Engineer: How does a binder cover greasy side chains while satisfying the exposed backbone beside them? That is the problem on this NfeD-like C-terminal domain-containing protein from a Deltaproteobacteria bacterium.

The target is: MAIFESLANSLKVLAVGDRVKVTLRPEIGRFPNPMEGQITQKDDSGSFSLKTEHGIIRVSAGDILSITRLTVA

The starting 91-residue minibinder is: SNPDVMNNNFSLEDIKQVLREFIEFLRRNPGVRRAVRDRVGSLDILMRFLRDVFMGNARRIAREQGKSVAEVRREIQRLLDRARAEAEAIL

Modelled complex:
Amino acid sequence: MAIFESLANSLKVLAVGDRVKVTLRPEIGRFPNPMEGQITQKDDSGSFSLKTEHGIIRVSAGDILSITRLTVA
Amino acid sequence: SNPDVMNNNFSLEDIKQVLREFIEFLRRNPGVRRAVRDRVGSLDILMRFLRDVFMGNARRIAREQGKSVAEVRREIQRLLDRARAEAEAIL
Repeated sequence: MAIFESLANSLKVLAVGDRVKVTLRPEIGRFPNPMEGQITQKDDSGSFSLKTEHGIIRVSAGDILSITRLTVA
Repeated sequence: SNPDVMNNNFSLEDIKQVLREFIEFLRRNPGVRRAVRDRVGSLDILMRFLRDVFMGNARRIAREQGKSVAEVRREIQRLLDRARAEAEAIL
């Protein structure tokens, strides 16, 4: 599978309202890490806002080591 | 467990491969080329996304290759600039 297609699809698969678990690159120094929250805003460049139990934070694509969509039962 | 939606742990060789695949994707997909041409700034948005993702790897790449972070960032930027020029020629 092409790496580029996987990366491009990640921009489309995440939507406002999705709950996600984000692992940030440790050198960013942000806590908690990993963090969980709901996407409340997403721009075209792949940055998004994440509503967490500690408030709303802004996440850029370069800060992300990995991201997983969470399933809610 | 759910698979990762995005995993941004790229080597310098991975970065080169992603950029080659991006160019190949544009060449193979006239509908995508048309969409990019029709939406002002869409190539800029994509290139900024790729730059942000790739530059996030610069410290790790520098450590692995025994280079300064600045040197790695310049190399990544040269690759991005070349890919952008090639994309513009296709469009």

Analyst: Every structure and outcome here is computed, and none is confirmed by experiment. The binder's short strand and following loop pair with the backbone of target L65 and I67. Its first helix covers target I3 and F4, and its third reaches target L7 and the loop at D44. Each mutant is compared with the reference, the best design so far.

Engineer: Binder E21, in the first helix, hydrogen-bonds to the backbone of target I3 and F4. What is the expected effect of E21->D on binding?

Analyst: It is expected to diminish binding, and no reliable pose emerges. Aspartate keeps the charge but is probably too short to reach the backbone at the start of that target helix.

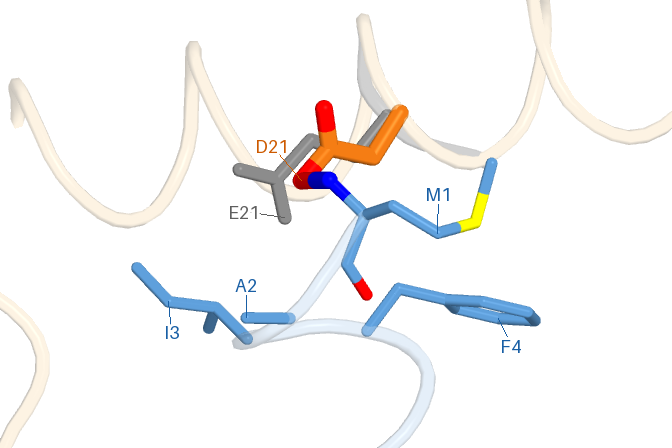
E21->D beside target M1 through F4, with the old side chain gray, the new one orange and target residues blue. Dashes in these pictures mark polar contacts in a single prediction; the text counts only contacts that most of the models share.

Engineer: E21->R/R28->I changes that glutamate and a residue along the same helix with no lasting target contact. Quick check: gain, loss, or wash?

Analyst: A predicted loss, with uncertain placement. Arginine's side chain cannot accept hydrogen bonds from backbone amides as glutamate's can, a plausible cause, though R28->I may contribute.

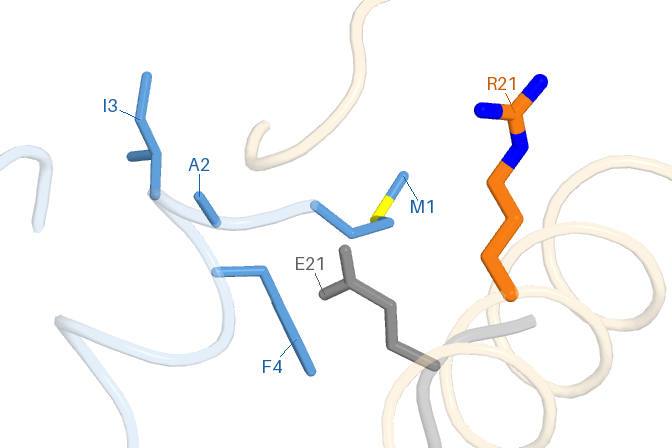
E21->R beside target M1, A2, I3 and F4.

Engineer: Binder loop residue N8 hydrogen-bonds to the backbone of target A61 and I64, and its own backbone bonds to target R25 and L65. Binder V18 rests against target I3 and F4. Gain, loss or no change from N8->R/V18->I?

Analyst: A computed loss, without a dependable pose. Arginine might be repelled by target R25, or isoleucine might crowd the helix contact; the two cannot be separated.

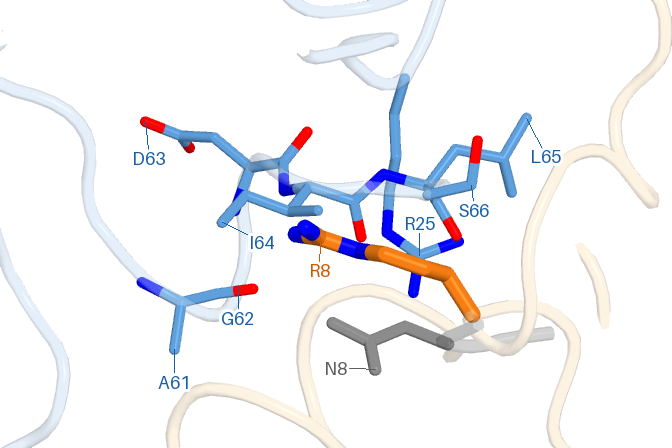
N8->R laid onto the reference pose, with target R25 and A61 through S66.

Engineer: Binder R39 sits in a loop without steady target contact, while I45, in the third helix, leans on target D44. Tell me whether R39->Q/I45->V gains or loses affinity.

Analyst: It gains predicted affinity and becomes the reference. V45 still meets target D44, and Q39 finds no steady partner. Binder V5 trades packing against target I67 and T68 for R69, and binder N9 picks up target L65. These indirect shifts don't reveal which edit helps.

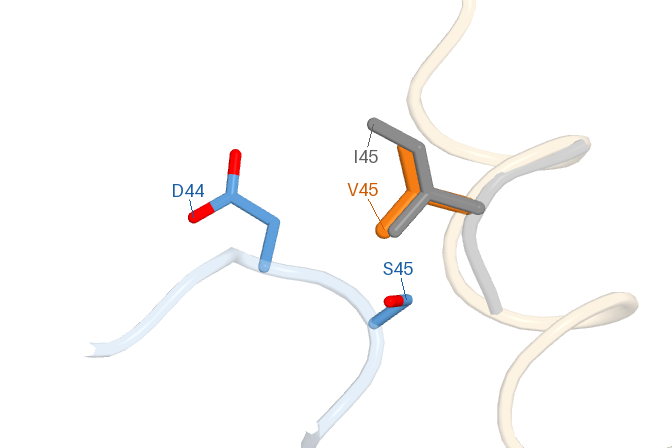
I45->V beside target D44 and S45.

Engineer: What should V45->A do to binding, shrinking the side chain against target D44 further?

Analyst: It is expected to have essentially no effect, so the reference keeps valine. Alanine still touches target D44, suggesting that this contact needs little bulk.

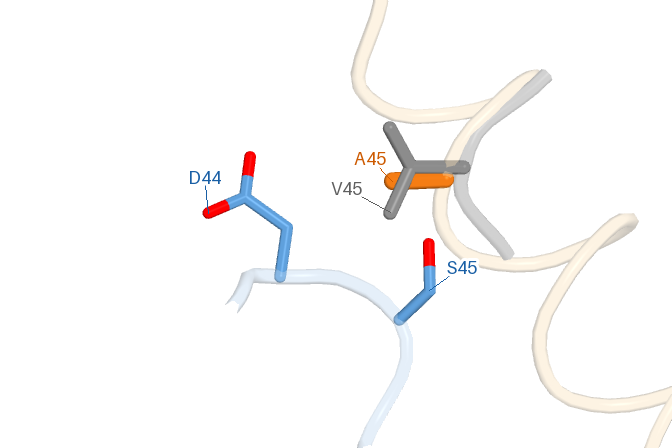
V45->A beside target D44 and S45.

Engineer: Binder F25, in the first helix, lies against target F4. Is F25->A a gain, a loss, or a wash?

Analyst: A modelled loss, and the binder's position becomes uncertain. Removing the ring probably leaves target F4 less well covered.

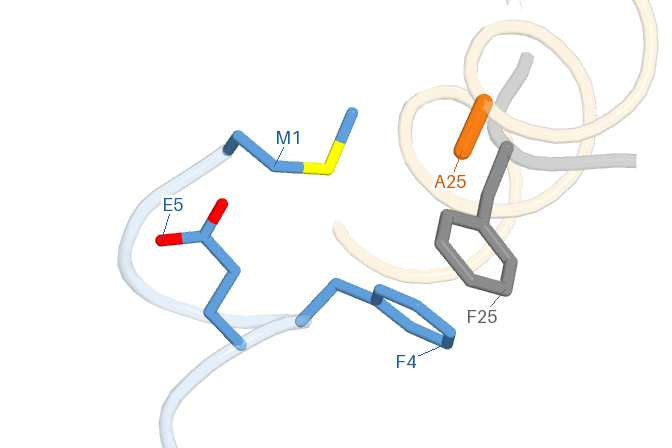
F25->A beside target M1, F4 and E5.

Engineer: In the third helix, V45 meets target D44, and V53 just grazes target R25 and A61. Gain, loss or no change from V45->L/V53->R?

Analyst: A large predicted loss, with no trustworthy pose. A long, positive side chain near target R25 could be responsible, although leucine is never tested alone.

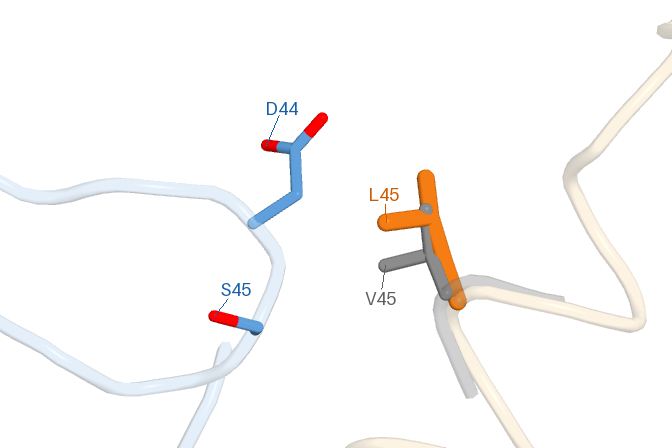
V45->L laid onto the reference pose, with target D44 and S45.

Engineer: Tell me whether V53->A alone, trimming that light contact with target R25 and A61, gains or loses affinity.

Analyst: It loses a great deal of predicted affinity, and no clear binding mode remains. Such sparse contacts don't explain that. Perhaps valine supports the binder's own packing.

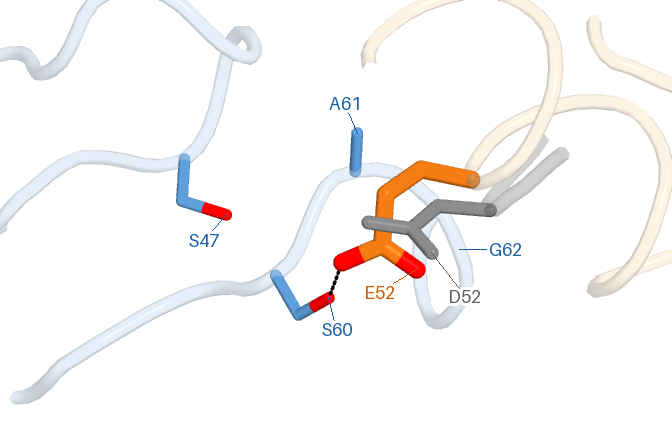
D52->E, an edit in the following mutant, beside target S47, S60, A61 and G62.

Analyst: That result belongs after another mutant in the order tried, D14->N/D52->E, made from the same reference.

Engineer: There, first-helix D14 only brushes target I3, and third-helix D52 skims target A61 and G62. What is the expected effect of D14->N/D52->E?

Analyst: It is expected to diminish binding, leaving the pose unresolved. One edit removes a charge and the other lengthens an acidic side chain, but the faint contacts offer no explanation. V53->A then follows, with its larger predicted loss, and neither mutant is kept.

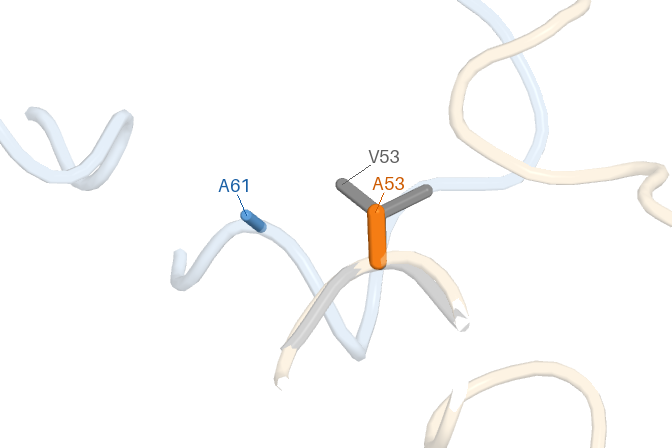
V53->A laid onto the reference pose, with target A61.

Engineer: Binder V18, in the first helix, nestles against target I3 and F4. Quick check on V18->Y: gain, loss, or wash?

Analyst: A large computed loss, without a reliable pose. The space between the helices probably fits a compact hydrophobic group and cannot take a phenol ring.

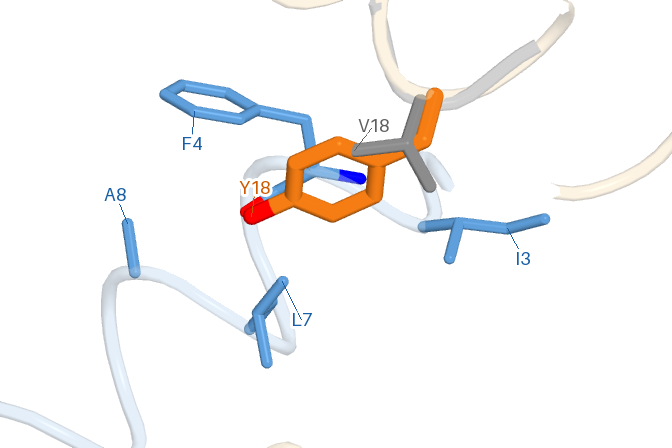
V18->Y laid onto the reference pose, with target I3, F4, L7 and A8.

Engineer: Binder N8 now hydrogen-bonds with target R25, I64 and L65, while F25 covers target F4. Gain, loss or no change from N8->R/F25->P?

Analyst: A large predicted loss, and the complex is poorly defined. Proline removes the aromatic ring and likely disrupts the first helix. Arginine may add to the damage, but it again comes paired.

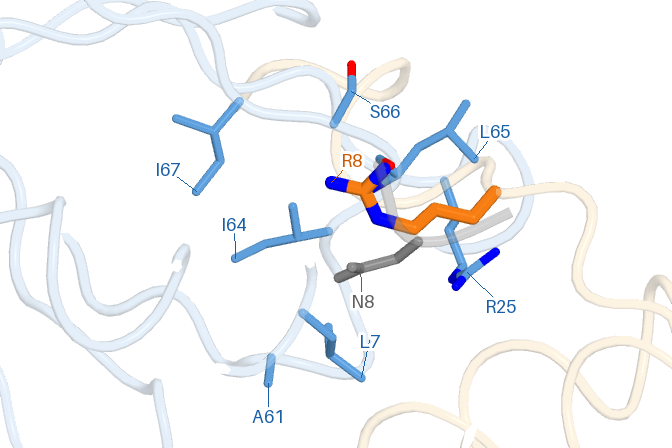
N8->R laid onto the reference pose, with target L7, R25, A61 and I64 through I67.

Engineer: Back at binder V53, on the fringe of target R25 and A61, tell me whether V53->I gains or loses affinity.

Analyst: It loses modelled affinity. Isoleucine packs against target L7 and A61, and binder E21 shifts from target A2 toward M1. However, binder F49 loses target S45, and binder R60 approaches the like charge of target R25. Since alanine also fares badly, position 53 seems sized for valine.

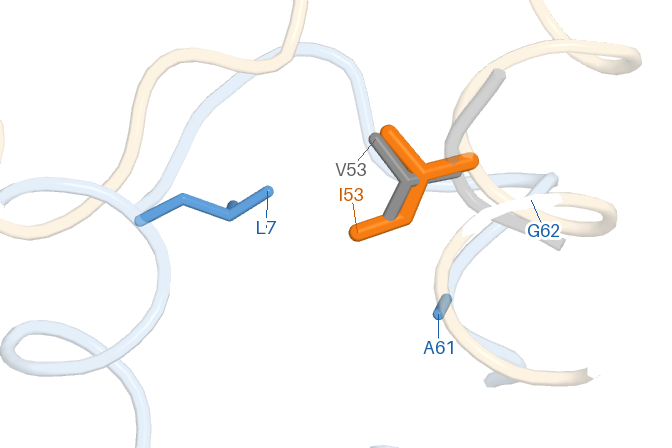
V53->I beside target L7, A61 and G62.

Engineer: Binder N8 bonds to the backbone of target I64 through its side chain, and to target R25 and L65 through its backbone. What is the expected effect of N8->Y?

Analyst: It is expected to enhance binding greatly, and this becomes the reference. Tyrosine keeps both bonds made by its backbone, packs against target L7, S10, I64 and I67, and hydrogen-bonds to S10. It probably fills a hydrophobic hollow while satisfying a polar rim. Nearby, binder D4 exchanges its bond to target T68 for a backbone bond and salt bridge with target R69, which binder N2 releases.

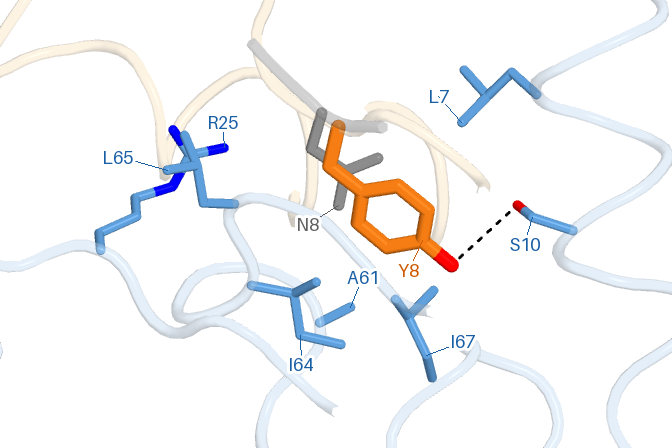
N8->Y among target L7, S10, R25, A61, I64, L65 and I67.

Engineer: Binder F10, in the same loop, contacts target I3 and L7. Is F10->M a gain, a loss, or a wash?

Analyst: A large predicted loss, with no settled placement. Methionine is hydrophobic too, so the ring's broad, rigid face is probably what matters.

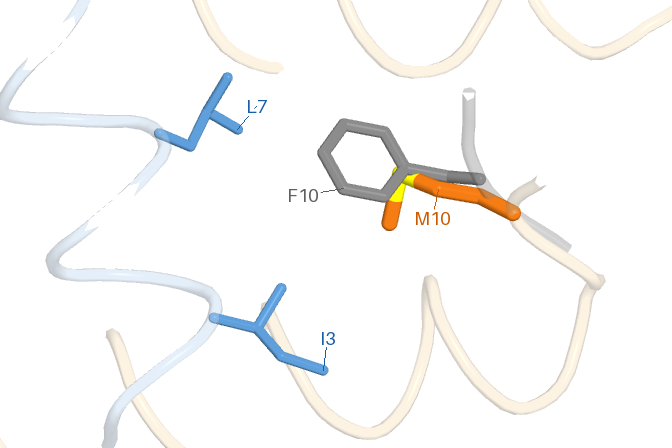
F10->M laid onto the reference pose, with target I3 and L7.

Engineer: Binder Y8 sits among target L7, I64 and I67 and hydrogen-bonds to target S10. Gain, loss or no change from Y8->F?

Analyst: A large computed loss. The hydrophobic contacts and backbone bonds survive, but contact with target S10 disappears, and binder F54 leaves target L7. Only the hydroxyl is removed, which points to its hydrogen bond as a major part of tyrosine's advantage.

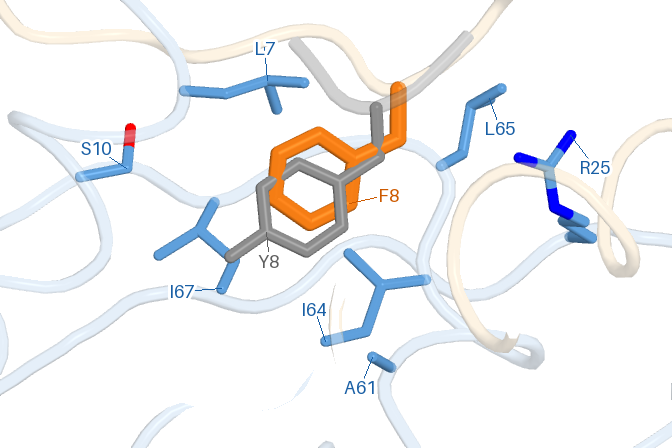
Y8->F among target L7, S10, R25, A61, I64, L65 and I67.

Engineer: On the binder strand, D4 holds target R69 by packing, a backbone bond and a salt bridge, while N7 hardly reaches target L65 and S66. Tell me whether D4->S/N7->D gains or loses affinity.

Analyst: It loses much of its predicted affinity, and the pose is unreliable. Serine cannot form the salt bridge, a likely cost, but the new charge at binder position 7 could also hurt.

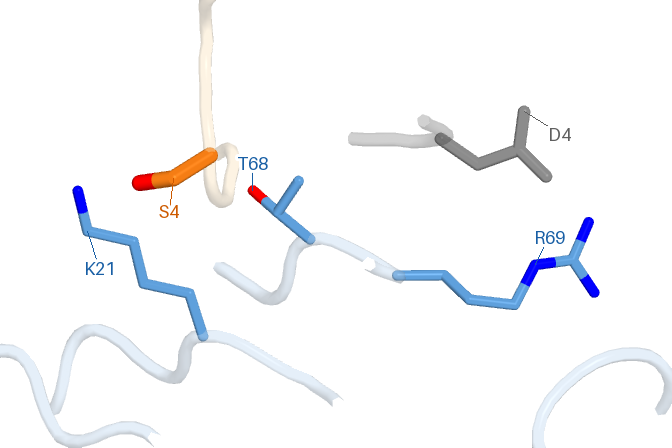
D4->S laid onto the reference pose, with target K21, T68 and R69.

Engineer: D4->E/D14->E lengthens that partner of target R69 and a first-helix residue now lacking steady target contact. What is the expected effect?

Analyst: It is expected to enhance binding, and both edits are kept. E4 retains the salt bridge and backbone bond, while E14 has no steady partner. Binder M6 gains packing against target R69, binder N9 bonds to target R25, and the V45 backbone bonds to target S45, though binder F54 loses target L7. Glutamate's reach may let the strand settle better, but neither edit is isolated.

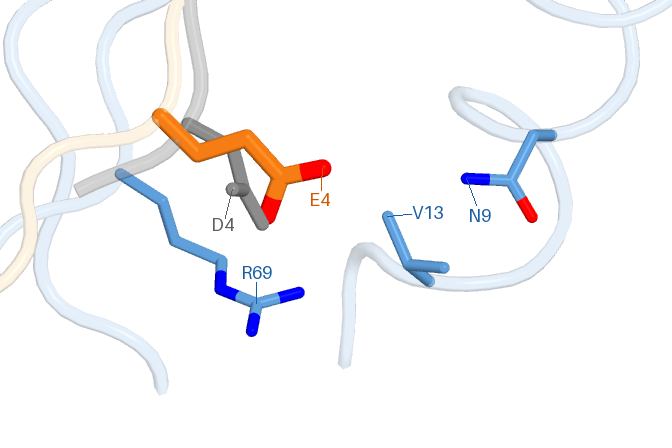
D4->E beside target N9, V13 and R69.

Engineer: Which design comes out best overall?

Analyst: The one carrying D4->E/N8->Y/D14->E/R39->Q/I45->V. It is predicted to bind far better than the start, with a confidently modelled interface.

Its sequence is: SNPEVMNYNFSLEEIKQVLREFIEFLRRNPGVRRAVRDQVGSLDVLMRFLRDVFMGNARRIAREQGKSVAEVRREIQRLLDRARAEAEAIL

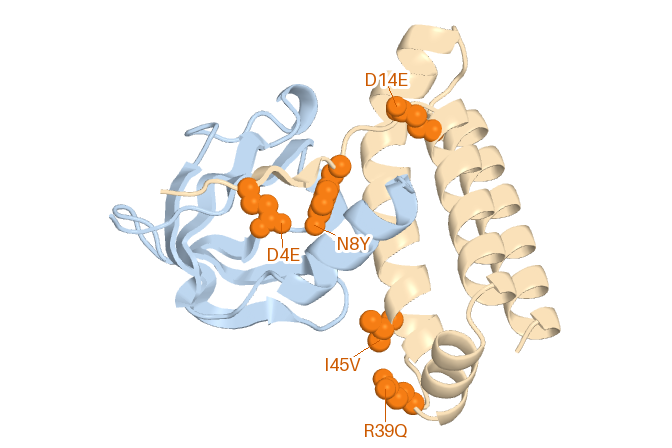
The final complex, with the target pale blue, the binder pale orange and side chains that differ from the start as orange spheres.

Engineer: What does this target want from a binder?

Analyst: The predictions favor backbone pairing with target L65, I67 and R69, anchored by tyrosine at binder position 8, whose hydroxyl reaches target S10. An acidic residue at binder position 4 appears to suit target R69. Around target I3, F4 and L7, they favor aromatic rings at binder positions 10 and 25, compact valine at 18, and glutamate at 21 to reach the backbone. In the third helix, they favor valine at 53, while 45 accepts valine or alanine.

They disfavor removing the tyrosine hydroxyl or those rings, shortening binder E21, putting a bulky ring at 18, or resizing V53, however marginal its target contacts look.